Changing a minibinder against a Methylococcus conserved domain protein

The target is a conserved domain protein from Methylococcus, possibly just one domain of it.

Target sequence: MIAGTACPQAAKPFLLACMTVGLWPAAAEAAGLADQLQGLATESGFAIEGLERLSDEPARRAEGSVKDRLQTLLQGYNYVLAESRPGNIERLVITGIARSGGRPPPSSTIPTLRVGAHHQVEALLVGPNGVPQTVSVLVDTGASTVVLPTSMITSLGFDAATLSAGVSQTASGRVHTKTGVLPSVTVGPASAENVAVSFIADKRLNGAMLLGMSFLNRFRVTIDDEHNEIVLLAK

Starting binder: MAFFRYEINVEGFTAILERAGDDPNKWDVYMYPPGNRPGLWFLEIDIPSESTIELVAEELEELAADSDEPRRRPRLVFRRRA

Co-folded model of the target and the binder:
């Protein structure tokens, strides 16, 4: 065991532990994320474009199938992946860095459409029939319930005979309603169960549907007029 | 090049376009918001093309972006995958 040389390592074998492997992790140690993606594209035989759009990032630990590794490596980036057959990736185009800079977007922030002074969002409604329906609703802290047109009673699977008589406060005063409970209401990442709903004659709504406090009170709500967003944080 | 599936990721939203049988003009479209939340559904698109895929990516980017412009309703309806 001639120590004066490099050999003291390691063991009779050791000569081995050493020599083998400077080969495999080269991309992980010296290379950044871009080199890692290029290496994967070369190894797997797919075309890759847009590597210049990556920020200067270190290599990431990624394991599993090619697609599993891509999902890990591409976290925080916008991209298009095209497949010619199940599991056969032909082309990857990186289109940019996600606005959140590689972090997941805040799950509680929901972009809105401004309609006059109101914020409009998409709500996924599930009635008694279990069939989801997507509707556009105005966020309205002045409404005590979700407010929908009477014509949606049957499409949501309510039995009108089982709905209760109620009263709702509107801009034009109090209106008689039929009331019930939606099993589920979802707005972006925010979901609530057993949400009170009021049905009002279609003519009185003039096409407006309202997301009121029976949903909004389940969350800490921030309305951001400047950025056209609402934030719904679980309590 | 004839592709059967696209996966588009924009701002944490994922759109998946898969061919719907043998009709080259029909695609199943699946859109998933960030965080893998259920509750979105999808429908067939009658005329899927490369420009349709770019349009979907633009809609996803606008849906996620902090924009001064009103967001338009997506013309795609999402379907929950079984």
């Amino acid at each position: 065991m001639i120590a004066g040389t490099a050999c003291p390592q390691a063991a009779k074998p050791f000569l081995l532990a050493c020599m083998t492997v400077g080969l495999w992790p080269a991309a992980a140690e010296a290379a950044g994320l871009a080199d890692q993606l290029q290496g994967l594209a070369t190894e797997s035989g797919f075309a890759i474009e847009g590597l210049e759009r990556l920020s200067d990032e270190p290599a990431r630990r990624a394991e599993g199938s090619v697609k599993d590794r891509l999902q890990t490596l591409l976290q925080g980036y916008n991209y298009v992946l095209a497949e010619s057959r199940p599991g056969n990736i032909e082309r990857l185009v990186i289109t940019g860095i996600a606005r959140s800079g590689g972090r997941p977007p805040p799950s509680s922030t929901i972009p809105t459409l401004r309609v006059g002074a109101h914020h409009q969002v998409e709500a996924l409604l599930v009635g008694p029939n279990g069939v989801p329906q997507t509707v556009s609703v105005l966020v309205d802290t002045g409404a005590s319930t979700v407010v929908l047109p009477t014509s949606m009673i049957t499409s949501l699977g309510f039995d009108a005979a089982t709905l209760s008589a109620g009263v709702s406060q509107t801009a034009s005063g109090r209106v008689h309603t039929k009331t019930g409970v939606l099993p589920s209401v979802t707005v972006g990442p925010a979901s609530a169960e057993n949400v009170a709903v009021s049905f009002i004659a279609d003519k009185r709504l003039n096409g407006a549907m309202l997301l009121g406090m029976s949903f909004l009170n389940r969350f800490r709500v921030t309305i951001d007029d400047e950025h056209n967003e609402i934030v719904l944080l679980a309590k | 090049m004839a592709f059967f599936r696209y996966e588009i990721n924009v701002e944490g939203f994922t759109a998946i376009l898969e061919r719907a049988g043998d009709d080259p003009n029909k695609w199943d479209v699946y859109m998933y918001p960030p965080g893998n939340r259920p509750g979105l559904w999808f429908l067939e698109i009658d005329i899927p093309s490369e420009s349709t895929i770019e349009l979907v990516a633009e809609e996803l980017e606008e849906l996620a972006a902090d924009s001064d412009e009103p967001r338009r309703r997506p013309r795609l309806v999402f379907r929950r995958r079984a």

All structures and effects on binding described here come from computer prediction, not from experiment.

1. In the binder's first strand, I8 rests against target V80, and N9 pairs backbone to backbone with target Y79. Loop residue D68 makes no lasting contact. How does I8→K/N9→Y/D68→N compare with the starting binder, our first incumbent?

Prediction: Affinity is lower, and the mutant cannot be placed reliably. A charged lysine may suit the nonpolar V80 poorly, or tyrosine may crowd Y79, but the changes cannot be separated.

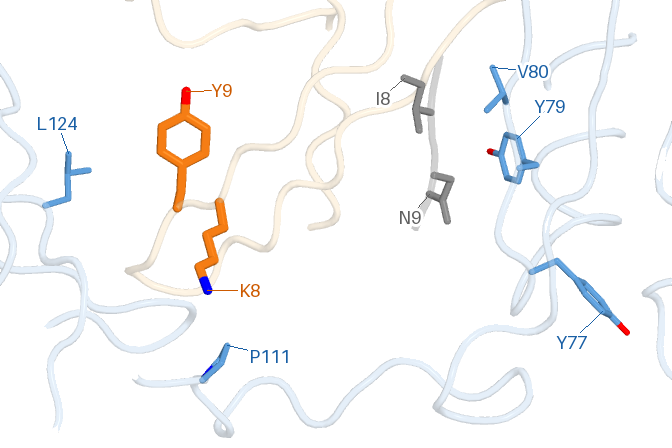
N9→Y and I8→K near target Y79 and V80, with old side chains gray, new ones orange and target residues blue. Here and below, any dashes link polar atoms that lie close in one sampled model; a bond that most other predictions lack is treated as absent in the text.

2. Binder A2 grazes target S84, and R37 has no steady partner. R5, in the first strand, forms a backbone hydrogen bond and a salt bridge with target E83. What follows from A2→I/R5→P/R37→A?

Prediction: Affinity is lower, with no dependable pose. Proline is the likeliest cause, since it lacks a backbone NH, disrupts strands and cannot form the salt bridge.

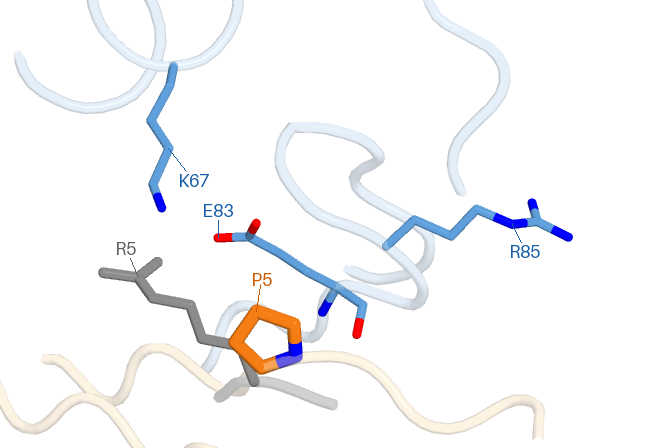
R5→P with target K67, E83 and R85.

3. Binder E11, in the loop after the first strand, hydrogen-bonds to target N78 and the backbone of target R99. L63 and S67 hold no target contact. How does E11→R/L63→I/S67→V fare?

Prediction: This mutant has lower affinity and an uncertain position. Arginine would put positive charge beside target R99 and remove a hydrogen-bond acceptor, although the other changes may contribute.

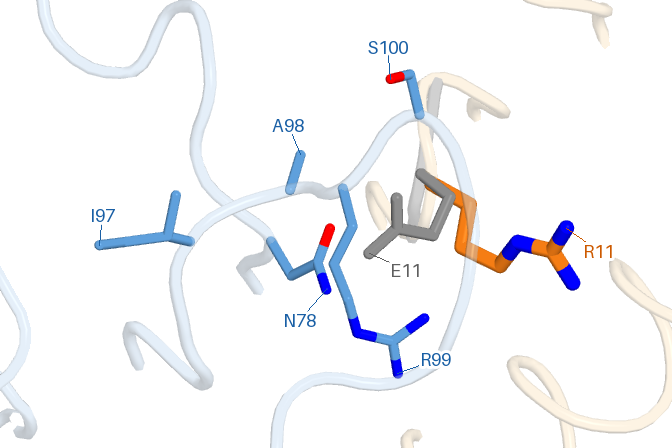
E11→R with target N78, A98 and R99.

4. Just before the first strand, binder F3 lies against target A82, E83 and E90. What does F3→I do?

Prediction: Affinity is higher, making this mutant the incumbent. The pose shifts, yet isoleucine touches the same three residues. A smaller, branched side chain may fit better, but the contacts alone do not explain the gain.

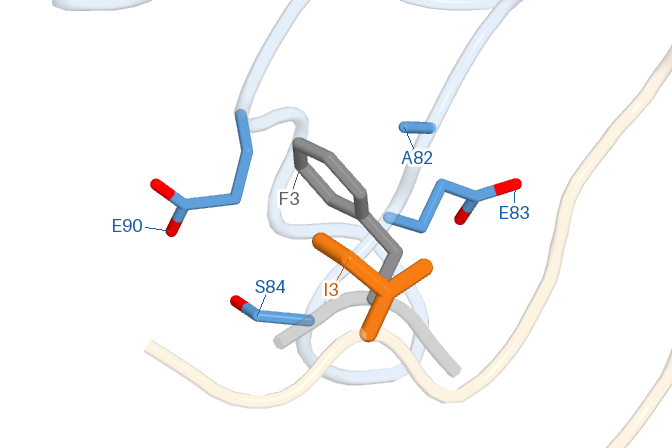
F3→I with target A82, E83 and E90.

5. Binder Y6, in the first strand, sits against target A82. E11 now hydrogen-bonds to target N78, R99 and S100, while L40 has no steady contact. What about Y6→T/E11→G/L40→F?

Prediction: Affinity comes out lower. T6 only skims target V80, L81 and A82, G11 keeps just a backbone bond to N78, and F40 finds no partner. The binder moves, and its I53 leaves target V80. Shrinking positions 6 and 11 probably sacrifices both packing and hydrogen bonds.

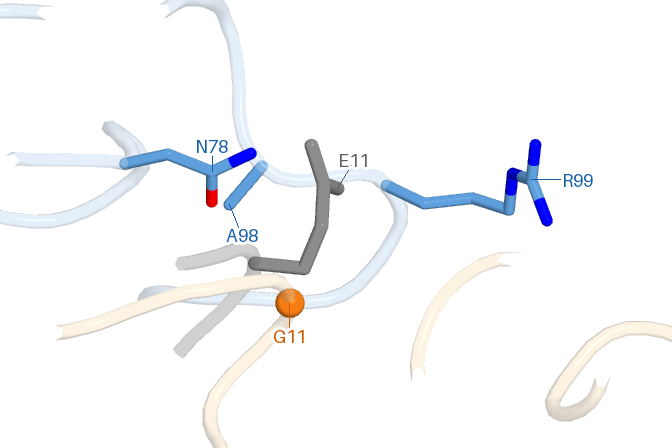
E11→G with target N78, A98 and R99.

6. Next to binder E11 and its hydrogen bonds, G12 brushes target G102. F42, in the fourth strand, has no regular contact. How does E11→D/G12→R/F42→H compare?

Prediction: With higher affinity, it replaces the incumbent. In a shifted pose, D11 keeps its bonds to target N78 and R99, loses those to S100, and gains a salt bridge with R99 and a backbone bond with R103. R12 touches the target only lightly, H42 stays unengaged, and binder I53 leaves target V80. The salt bridge may help, but no single change can claim the gain.

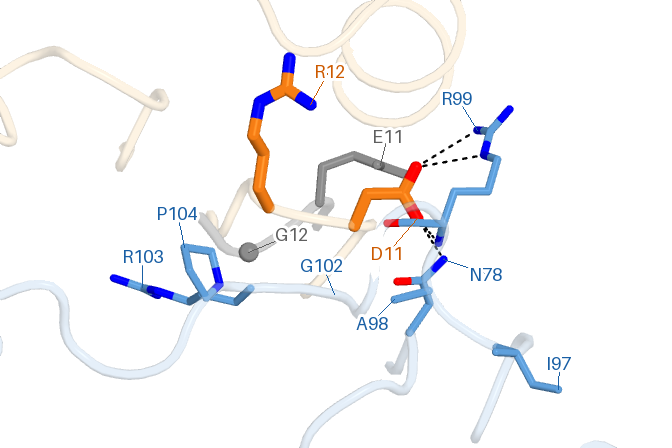
E11→D and G12→R with target N78, R99, G102 and R103.

7. Binder E7 pairs with the backbone of target L81, forms a salt bridge with K67 and hydrogen-bonds to Y79. Binder N9 bonds to the backbones of target Y77 and Y79, and A65, in the helix, grazes target R99. What results from E7→P/N9→H/A65→L?

Prediction: Affinity is far lower, and no credible pose emerges. Proline probably breaks the strand pairing midway while also removing the salt bridge, though H9 or L65 could add to the loss.

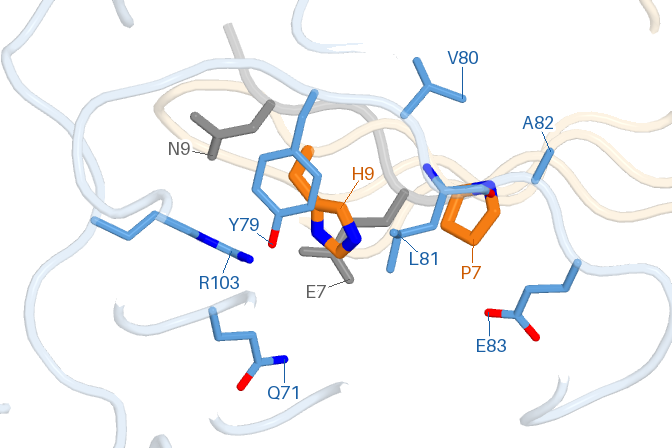
E7→P and N9→H with target Y79, L81 and E83.

8. Binder N9 bonds to target Y77 and Y79, whereas Y32 in the third strand and A57 in the helix lack steady contacts. How does N9→Q/Y32→F/A57→V do?

Prediction: Affinity is higher, and all three changes join the incumbent. Q9 gives up target Y77, keeps the pairing with Y79 and reaches R103. F32 has no stable partner, V57 just meets target V80, and binder I53 returns to V80 as the pose adjusts. Glutamine's reach or better cover of V80 could be responsible.

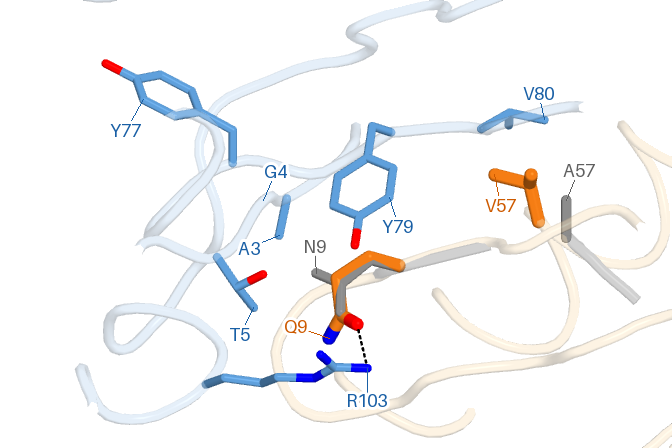
N9→Q and A57→V with target Y79, V80 and R103.

9. At the binder's N-terminus, M1 leans on target E90. What is the effect of M1→G?

Prediction: Affinity is about the same, so the incumbent stays. Glycine makes only glancing contact with target S84 and E90, suggesting that the methionine contributes little.

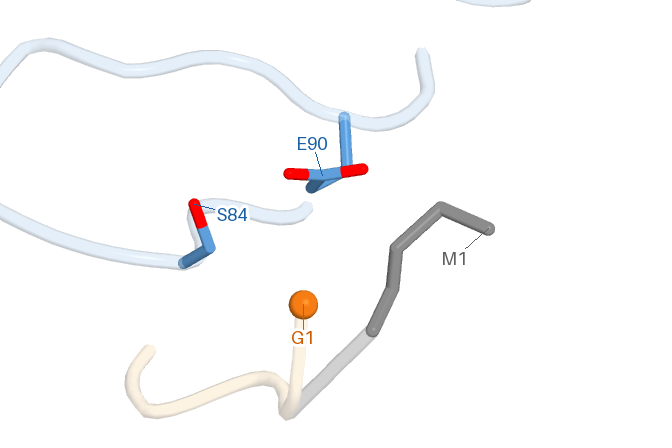
M1→G with target S84 and E90.

10. Binder Y6 contacts target A82, and D11 hydrogen-bonds to target N78 and R99, now without the salt bridge. E61, in the helix, has no steady partner. How does Y6→H/D11→N/E61→D turn out?

Prediction: Affinity is lower, even though N11 preserves those bonds and D61 gains a salt bridge and a hydrogen bond with target R99. H6 scarcely reaches A82, and the shifted pose takes binder E7 off the surface of target Y79. Weaker packing at 6, as in mutant 5, or the lost charge at 11 may be the reason.

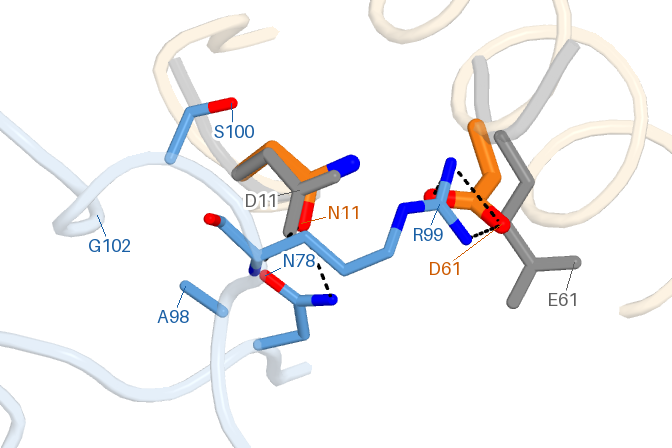
D11→N and E61→D with target N78, A98 and R99.

11. Binder F4 and R5 both bond to the backbone of target E83. F4 also lies along target residues 83 to 86, R5 forms its salt bridge with E83, and I8 covers target V80. What happens with F4→Y/R5→L/I8→T?

Prediction: Far lower affinity results, with no trustworthy placement. Losing the salt bridge while making position 8 smaller and more polar may undermine the strand at both ends. The added hydroxyl at 4 cannot be judged separately.

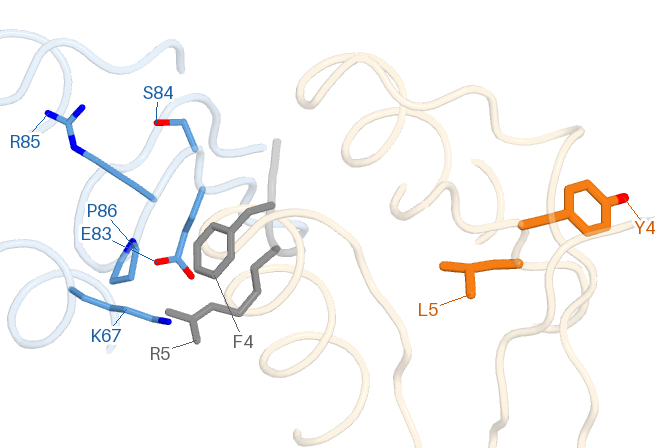
F4→Y and R5→L with target E83, S84, R85 and P86.

12. Binder R37 sits in a loop without steady target contact. What does R37→P do?

Prediction: Affinity is essentially unchanged, and the incumbent remains. The pose moves, but P37 gains no partner. This loop appears to tolerate proline.

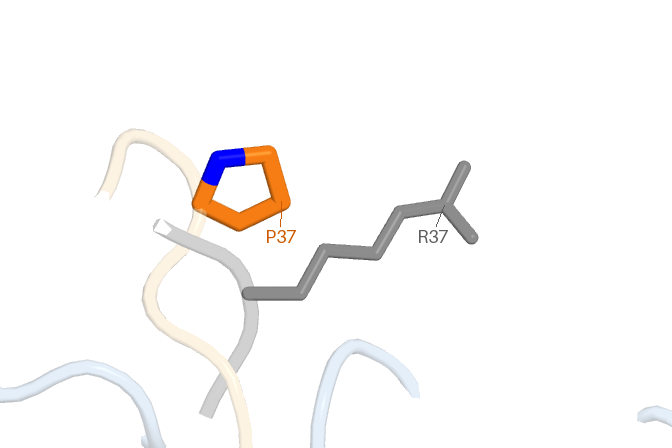
R37→P, with no target residue near enough to show.

13. Binder I3 touches target A82, E83 and E90, F4 spans target residues 83 to 86, and D11 bonds to target N78 and R99. How does I3→P/F4→T/D11→E compare?

Prediction: Affinity is similar, and the mutant is not kept. P3 retains only target A82. T4 covers less surface, but keeps the E83 backbone bond and adds a bond to S84, while E11 reaches S100. As the pose shifts, binder R5 and R12 gain contacts, and M1 and I53 lose theirs. Gains and losses may cancel.

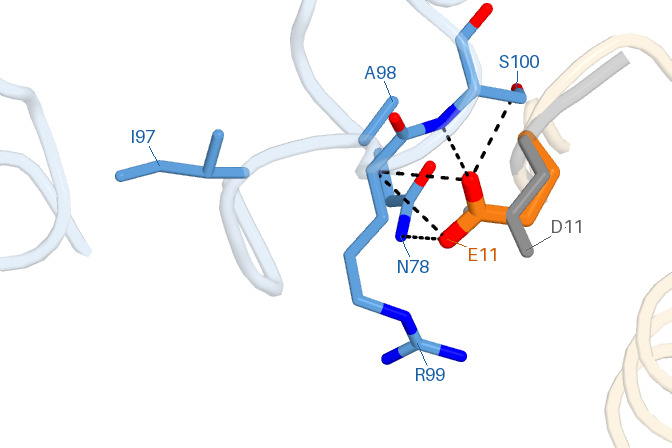
D11→E with target N78, A98, R99 and S100.

14. Binder D11 still bonds to target N78 and R99. What does D11→E do alone?

Prediction: Affinity stays about level, leaving the incumbent in place. In an altered pose, E11 adds bonds to target S100 and R103 without evident benefit. Either acid seems to serve, so the gain in mutant 6 may owe something to its other changes.

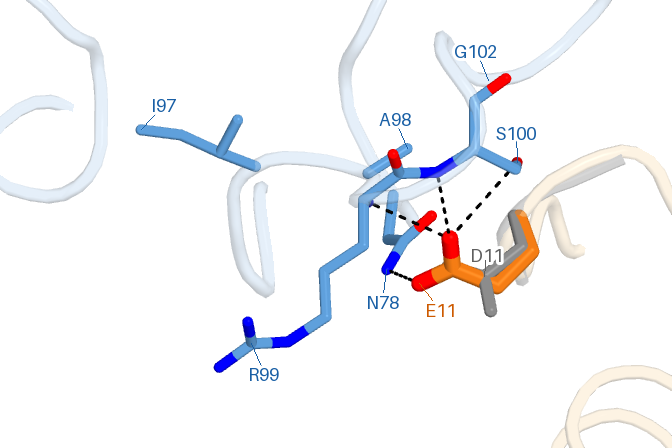
D11→E with target N78, R99, S100 and G102.

15. In the loop after the first strand, binder V10 makes slight contact with target N78. What comes of V10→T?

Prediction: Affinity is higher, and the mutant becomes the incumbent. T10 still only grazes N78, but the binder repositions. Its T14 meets target G188 and P189, its E7 trades target Y79 for packing against L81, and its Q9 leaves target R103. The benefit is probably indirect.

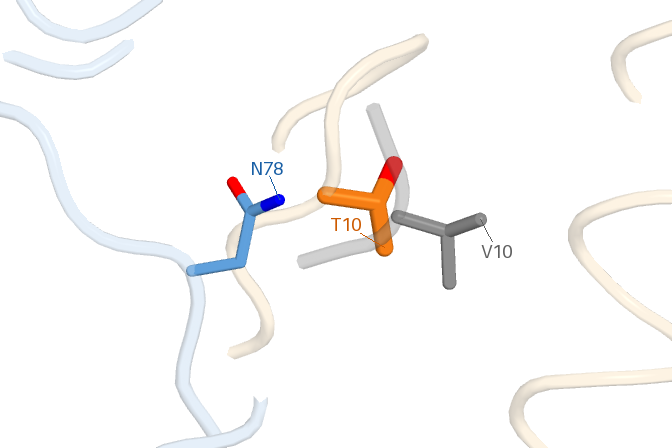
V10→T with target N78.

Mutant 15 is the best overall, with a confidently modelled interface and far higher predicted affinity than the start. It carries F3→I/N9→Q/V10→T/E11→D/G12→R/Y32→F/F42→H/A57→V.

Final binder: MAIFRYEIQTDRFTAILERAGDDPNKWDVYMFPPGNRPGLWHLEIDIPSESTIELVVEELEELAADSDEPRRRPRLVFRRRA

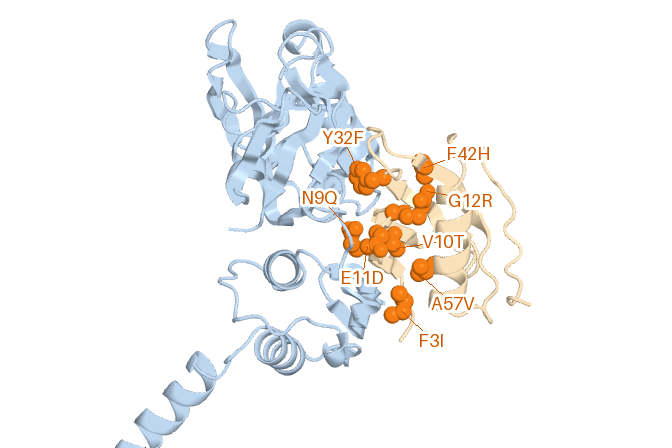
The final complex, with the target pale blue, the binder pale orange and side chains that differ from the start as orange spheres.

The predictions favor a binder whose positions 4, 5, 7 and 9 pair with the backbone of target Y79, L81 and E83. Isoleucine is preferred to phenylalanine at 3, and threonine to valine at 10. Evidence from combined changes supports arginine at 5 beside target E83, tyrosine at 6 over A82, glutamate at 7 facing K67, isoleucine at 8 over V80, glutamine at 9 against Y79, and either acid at 11 near N78 and R99.

The final model also sets binder T14, I16 and F32 against target residues 186 to 189, and binder Y30 and L40 against target L124 and T134, though side-chain preferences there are largely untested. Binder positions 1 and 37 appear tolerant. The predictions argue against proline within the first strand, smaller side chains at 6, polar ones at 8, rings at 9 and loss of the negative charge at 11.